# Substitutions in a nanobody against a helix-turn-helix regulator

The starting design is a 120-residue nanobody that sits against a largely helical surface of its target, a helix-turn-helix transcriptional regulator from Gammaproteobacteria. All structures and binding outcomes here are computed, not measured.

Target sequence: MRVINTAGTEIRLKSQEVCIIWFLMTGMKPRDISLFLQITEQNVSYYKRKTMKKLQVKNNFEFFSWFRCNRSMFNSEKAESYILKRSEF

Starting design: QWQLVESGGGLVQAGGSLRLSCTASGFTVSRKYMAWYRQTAGNEREWVAFILRLGLTFYAKSVKGRFTISRDNAKNTVYLQMNSLKPEDTAVYYCATDNDNEDSGSLLHWGQGTPVTVSS

Modelled complex:
Amino acid sequence: MRVINTAGTEIRLKSQEVCIIWFLMTGMKPRDISLFLQITEQNVSYYKRKTMKKLQVKNNFEFFSWFRCNRSMFNSEKAESYILKRSEF
Amino acid sequence: QWQLVESGGGLVQAGGSLRLSCTASGFTVSRKYMAWYRQTAGNEREWVAFILRLGLTFYAKSVKGRFTISRDNAKNTVYLQMNSLKPEDTAVYYCATDNDNEDSGSLLHWGQGTPVTVSS
Repeated sequence: MRVINTAGTEIRLKSQEVCIIWFLMTGMKPRDISLFLQITEQNVSYYKRKTMKKLQVKNNFEFFSWFRCNRSMFNSEKAESYILKRSEF
Repeated sequence: QWQLVESGGGLVQAGGSLRLSCTASGFTVSRKYMAWYRQTAGNEREWVAFILRLGLTFYAKSVKGRFTISRDNAKNTVYLQMNSLKPEDTAVYYCATDNDNEDSGSLLHWGQGTPVTVSS
């Protein structure tokens, strides 16, 4: 999925990164995300940090603010398609 | 306006069961992601379960095997069947869905909540 980061640059988010963003923004704890996606909590942290680096956000406040401005790109239908592919992690 | 109204909360002994209901108005529950969250005093809301538009269900580790989310499209209602309740399940339970208003500070649209107390 292609998005504009905080620097105005178009970047590509991989399916794993889209899933991680969706679950984090809906308030799931990393432990539940790790069990649901069948990955380690370390992997959840890795994908979160990698995504935050691509977006050029420094903290959770900037991350959530970016997501609110881009929320229309992240709806439940898109999240469902990535969730159904979770075995591809 | 979209509304979510939770009901079915109350006081129950440990090991007991409750069924929570969430009735929606202003939108159709079968066309949206629907979820249950819970909140204890002084803590952030914690995800409990969700049901996807296509009917797939998922649960937090702490409730998997004990709780079941379901929906009745004819009644425009989502349920949380809670079995084998523990004192740590004591919380206010909230129903939620996607908030389509990008100007809102909240990512989810919330109901008012229904309190559940599990005594030992």

Numbering is sequential along each chain and follows no antibody scheme. In the binder's CDR2, F50, L52, L56 and F58 cover a hydrophobic patch formed by target F23, F36, I83 and L84, while R53 makes salt bridges to target E77 and E80. In CDR3, D98 hydrogen-bonds to target S76 and L107 rests on target M25 and F67. Framework residue W47 lies against target M28 and D32. This design is the first incumbent, the running best on which each round builds and against which it is judged.

Round 1. Y33->S is expected to reduce affinity and is dropped. The CDR1 tyrosine only grazes target T26 and S76, yet the serine variant cannot be placed reliably. The ring may help shape the binding surface, although its light contacts do not explain the loss.

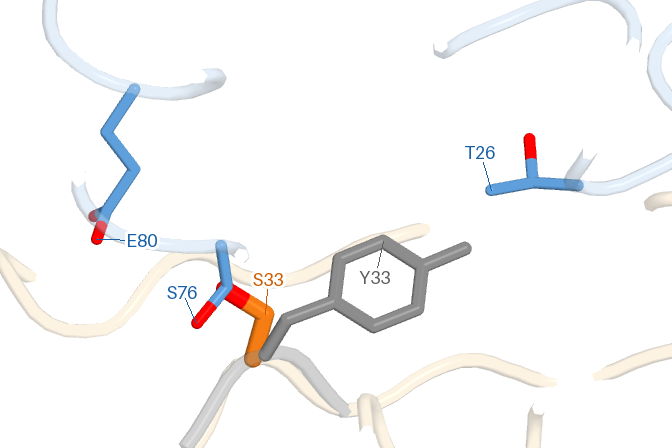
Y33->S laid onto the incumbent's pose near target T26, S76 and E80, with the old side chain gray, the new one orange and target residues blue. In every panel, a dashed line is a polar contact in that particular model; the description keeps to bonds found in a majority of the models.

Round 2. G105->E leaves predicted affinity about the same, and the incumbent stays. This CDR3 glycine lies at the edge of the site, brushing target R68. Glutamate could in principle pair with that arginine, but it forms no lasting contact.

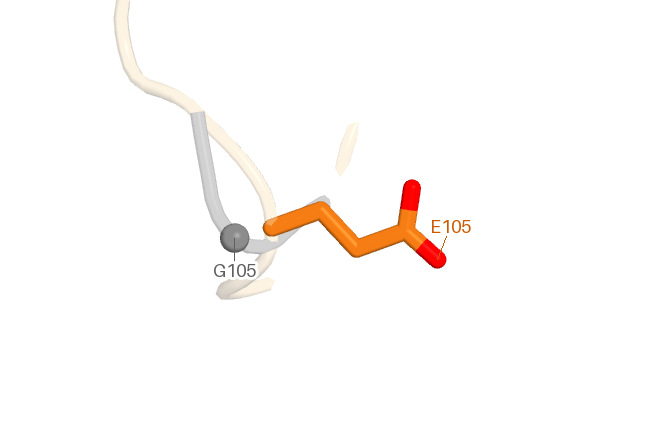
G105->E, with the old binder laid onto the new pose.

Round 3. L56->Y ranks level with the incumbent and is not kept. Both side chains lean on target L84, so the larger aromatic group appears to add little at this part of the patch.

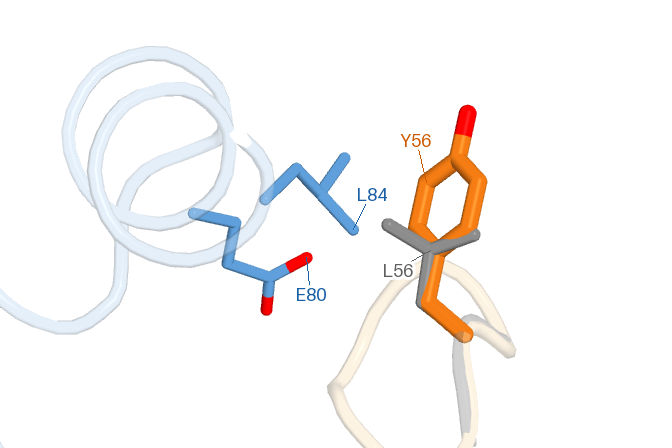
L56->Y near target E80 and L84, with the old binder laid onto the new pose.

Round 4. L56->T with D103->E is predicted to bind about as well, and neither is retained. The pose shifts, but threonine still reaches target L84, suggesting that binder position 56 tolerates a range of sizes. Neither acidic residue at CDR3 position 103 engages the target steadily.

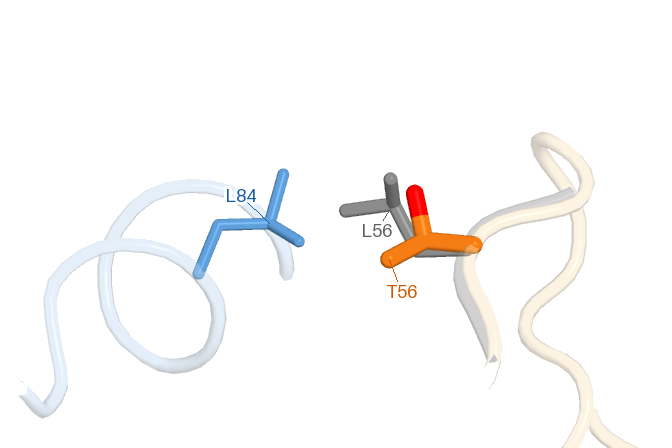
L56->T beside target L84, with the old binder laid onto the new pose.

Round 5. With L52->F and E102->P, predicted affinity rises sharply, and the variant becomes the incumbent. Phenylalanine keeps the leucine's contacts with target E80 and I83 and adds W22, F23 and S76, probably because a broad ring fills the space beside the target's aromatic residues more fully. Proline touches target S72 more lightly than glutamate does, though it may stiffen CDR3. The two contributions cannot be separated here.

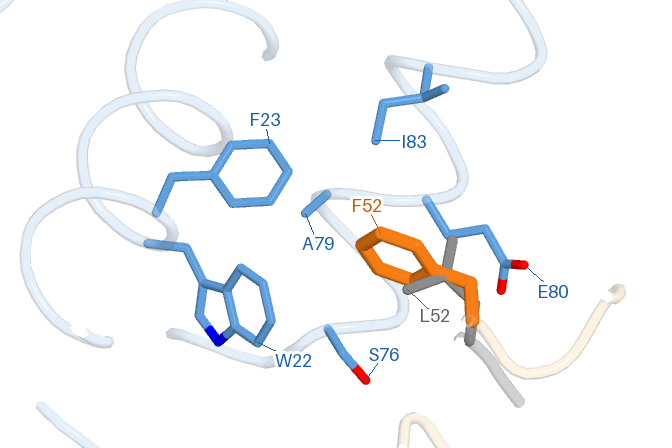
L52->F among target W22, F23, S76, A79, E80 and I83.

Round 6. D98->E is expected to enhance affinity and is carried forward. The CDR3 aspartate hydrogen-bonds to both the side chain and backbone of target S76. Glutamate preserves those bonds, adds a hydrogen bond to target W22 and lies against target N75. Its extra methylene seems to seat the carboxylate better, even though binder R53 loses its salt bridge to target E80.

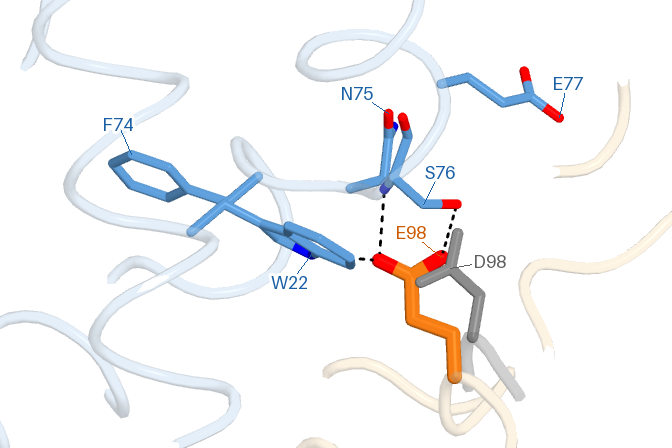
D98->E with target W22, F74, N75, S76 and E77.

Round 7. F52->L with S104->T is predicted to bind worse, so the incumbent stands. Leucine retains target E80 and I83 but gives up W22, F23 and S76. In CDR3, threonine loses the backbone hydrogen bond that serine makes to target R71. The result fits a preference for a ring at binder position 52, but either loss could contribute.

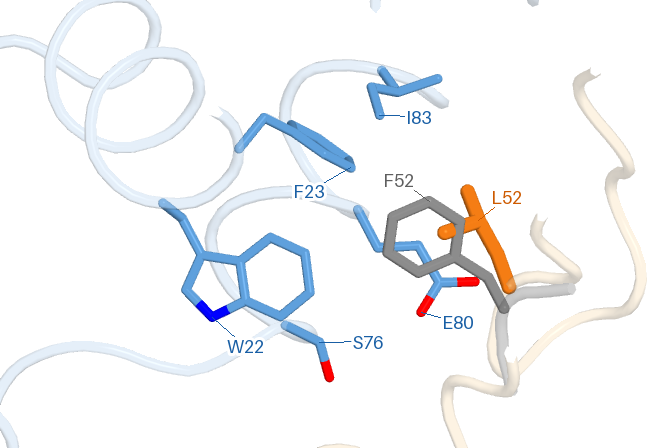
F52->L among target W22, F23, S76, E80 and I83.

Round 8. The combination of F52->M, L54->R, L56->T and G105->D ranks far worse and is discarded. In a shifted pose, methionine lacks the ring's contacts with target F23 and S76, and threonine meets target L84 instead of F36 and I83. Aspartate finds no steady partner. Arginine gains salt bridges to target E77 and E80, which apparently cannot offset the other changes, including the thinner hydrophobic coverage.

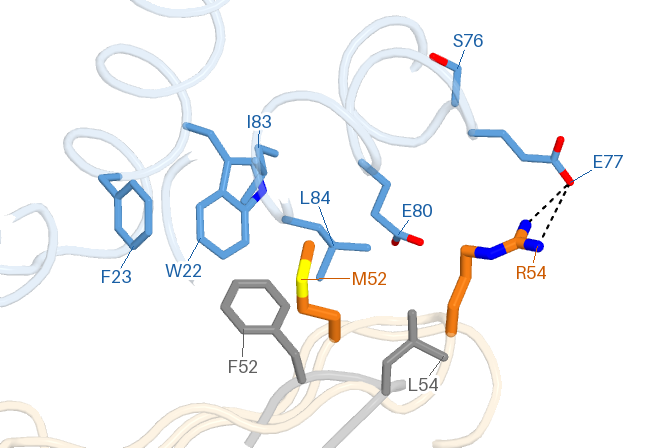
F52->M and L54->R with target W22, F23, S76, E77, E80, I83 and L84.

Round 9. G105->I and S106->Y have little net effect on predicted affinity and are not adopted. Isoleucine settles against target R68, while tyrosine loses the serine's backbone hydrogen bond to target R71 and only skims that residue. The gain and loss may cancel, or both may be minor.

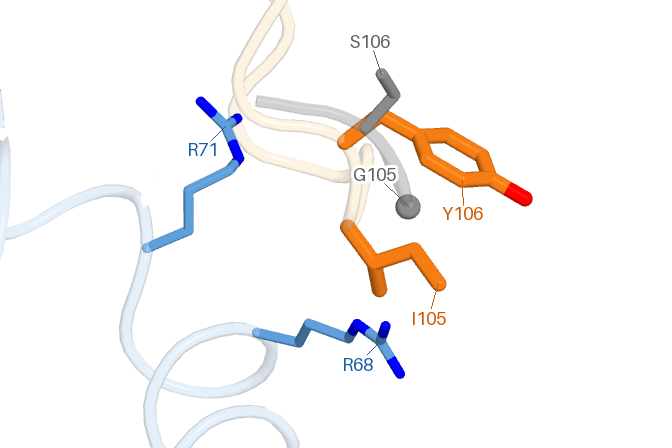
G105->I and S106->Y beside target R68 and R71.

Round 10. Y33->V, L54->F, S106->D and L108->F make the design much less likely to bind, by the model, and none is kept. Binder F54 reaches target L84 but loses the backbone hydrogen bond to target E80. Binder V33 and D106 keep their predecessors' contacts, and F108 presses more closely on target T26. Elsewhere, binder F50, F52 and L56 lose target F36, S76 and I83, respectively. Disturbed CDR2 packing is a plausible cause, though no single substitution can be blamed.

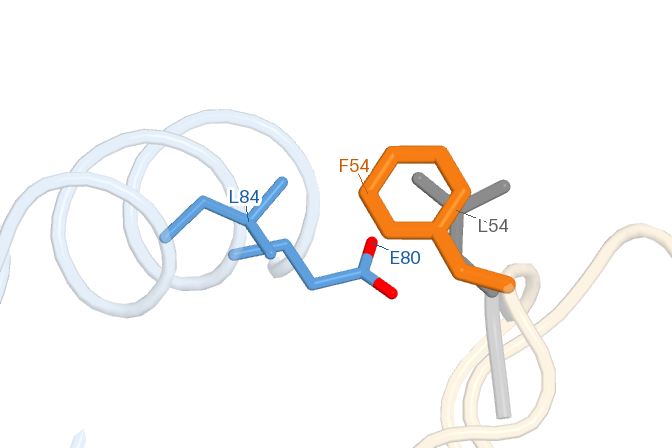
L54->F beside target E80 and L84.

Round 11. L54->R, L56->I, F58->G and N101->D together are predicted to bind better, giving a new incumbent. Arginine and isoleucine keep the earlier contacts at their positions, and both add target L84, while binder F52 gains target A79. Glycine gives up most of the packing against target L35 and F36, and aspartate loses a backbone hydrogen bond to target R71. A closer fit along the target helix bearing A79 and L84 may outweigh these losses, but the gain belongs to the whole set.

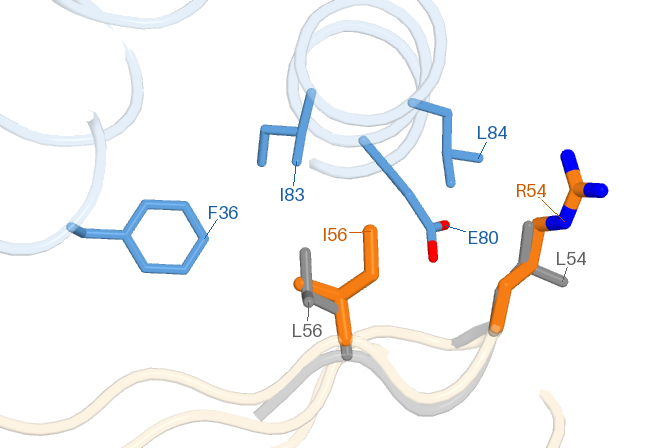
L56->I and L54->R with target F36, E80, I83 and L84.

Round 12. F52->Y ranks about the same, so phenylalanine stays. Tyrosine still lies against target S76, E80 and I83, and trades contact with target F23 and A79 for a hydrogen bond to W22. Either ring seems to suit this pocket.

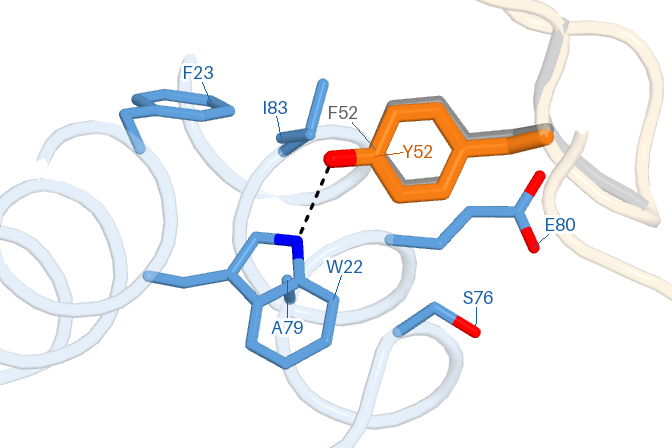
F52->Y among target W22, F23, S76, A79, E80 and I83.

Round 13. After F52->K and I56->N, predicted affinity falls steeply, and both are rejected. The old side chains cover target F23, F36, I83 and L84, whereas the variant has no dependable placement. Burying a charge and a polar amide on this hydrophobic surface is likely to be costly.

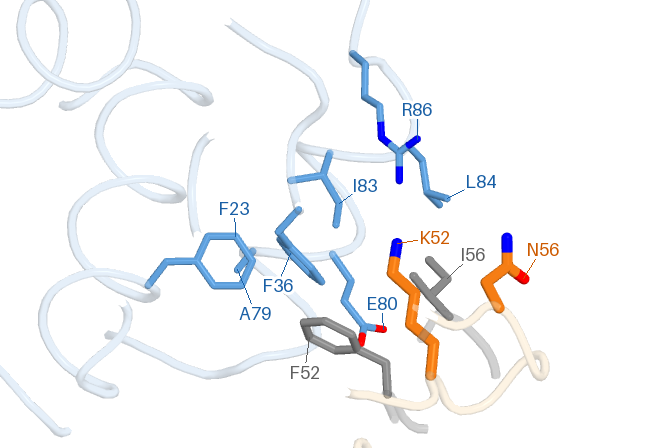
F52->K and I56->N with target F23, F36, A79, E80, I83, L84 and R86.

Round 14. Y33->K, F50->R, R53->K and I56->L are expected to reduce affinity greatly, leaving the incumbent in place. In the incumbent, Y33 rests on target W22 and S76, and F50 on target F23, M28 and F36. The variant's pose is too uncertain to assign contacts. Replacing these rings with positive charges is a likelier cause than the conservative substitutions at binder positions 53 and 56.

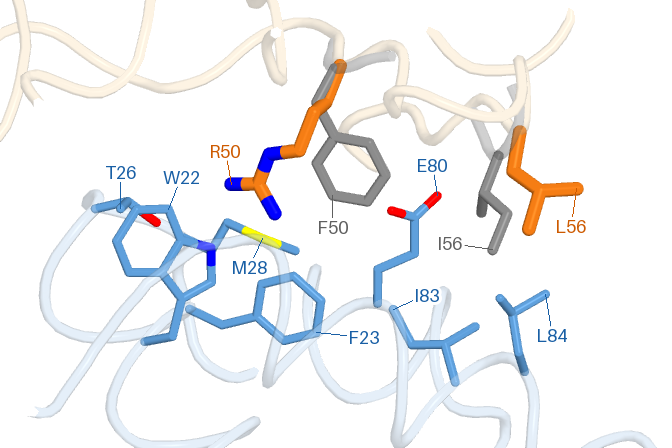
I56->L and F50->R laid onto the incumbent's pose near target W22, F23, T26, M28, E80, I83 and L84.

Round 15. F52->L, R54->L, I56->L and E98->D, which all restore starting residues, rank far worse and are dropped. Binder L52 holds only target E80, binder L56 only target I83, and binder L54 no longer reaches target L84. Aspartate keeps the hydrogen bonds to target S76 but touches target W22 instead of N75. The decline is consistent with sparser CDR2 packing and with undoing the gain of round 6.

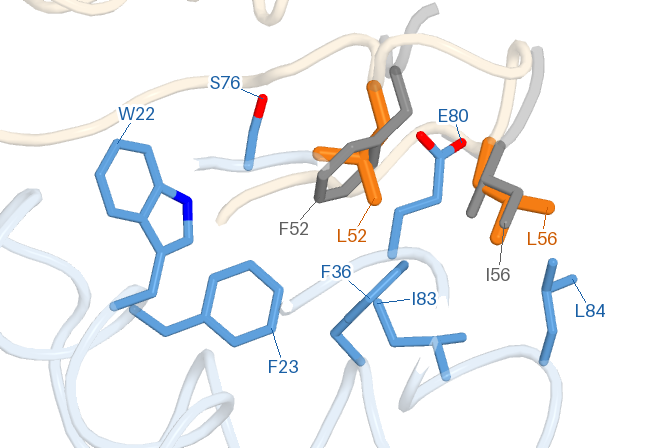
F52->L and I56->L with target W22, F23, F36, S76, E80, I83 and L84.

Round 16. F50->Y is predicted to bind far worse and is not retained. Both rings contact target F23, M28 and F36, so the contacts do not explain the drop. One possibility is that the added hydroxyl is buried among nonpolar groups without a hydrogen-bond partner.

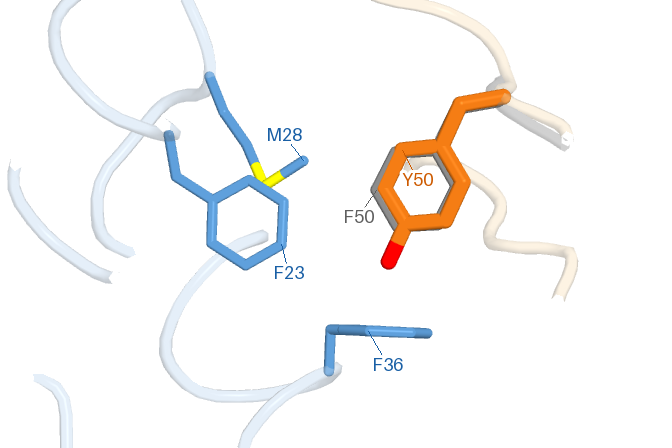
F50->Y against target F23, M28 and F36.

Round 17. D101->N leaves predicted affinity essentially unchanged, and aspartate remains. Either residue only brushes target R71, suggesting that the charge at this CDR3 position contributes little to the gain in round 11.

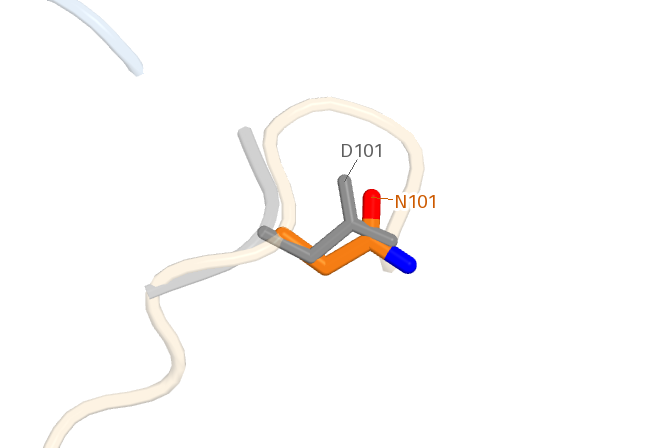
D101->N in close-up.

The best design overall is the incumbent from round 11, which is predicted to bind far better than the starting design and has a confidently modelled interface. It carries L52->F, L54->R, L56->I, F58->G, D98->E, N101->D and E102->P.

Final design: QWQLVESGGGLVQAGGSLRLSCTASGFTVSRKYMAWYRQTAGNEREWVAFIFRRGITGYAKSVKGRFTISRDNAKNTVYLQMNSLKPEDTAVYYCATENDDPDSGSLLHWGQGTPVTVSS

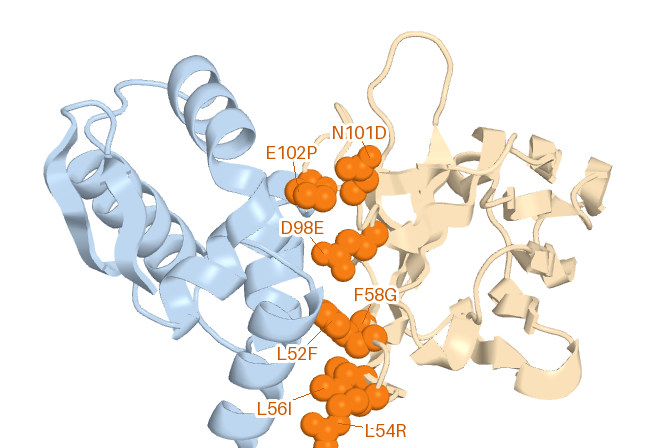
The final complex, with the target pale blue, the binder pale orange and side chains that differ from the start as orange spheres.

For this target, the predictions favor a hydrophobic CDR2 face bordered by polar contacts. Binder position 50 is best served by phenylalanine against target F23, M28 and F36. Position 52 appears to want an aromatic ring, either phenylalanine or tyrosine, near target S76, E80 and I83. Binder position 56 is more tolerant, at least in the starting design, and isoleucine there spans target F36, I83 and L84. At binder position 98, glutamate is preferred to aspartate as the partner for target S76. The modelled interface also keeps a salt bridge from binder R53 to target E77, and backbone hydrogen bonds from binder R54 to target E80 and from binder S104 and S106 to target R71.

The predictions disfavor tyrosine at binder position 50, serine in place of Y33, and combinations that remove the ring at position 52 or put charges on the hydrophobic face. Substitutions at binder positions 101, 103 and 105 show no clear benefit, and added salt bridges do not appear to make up for lost packing.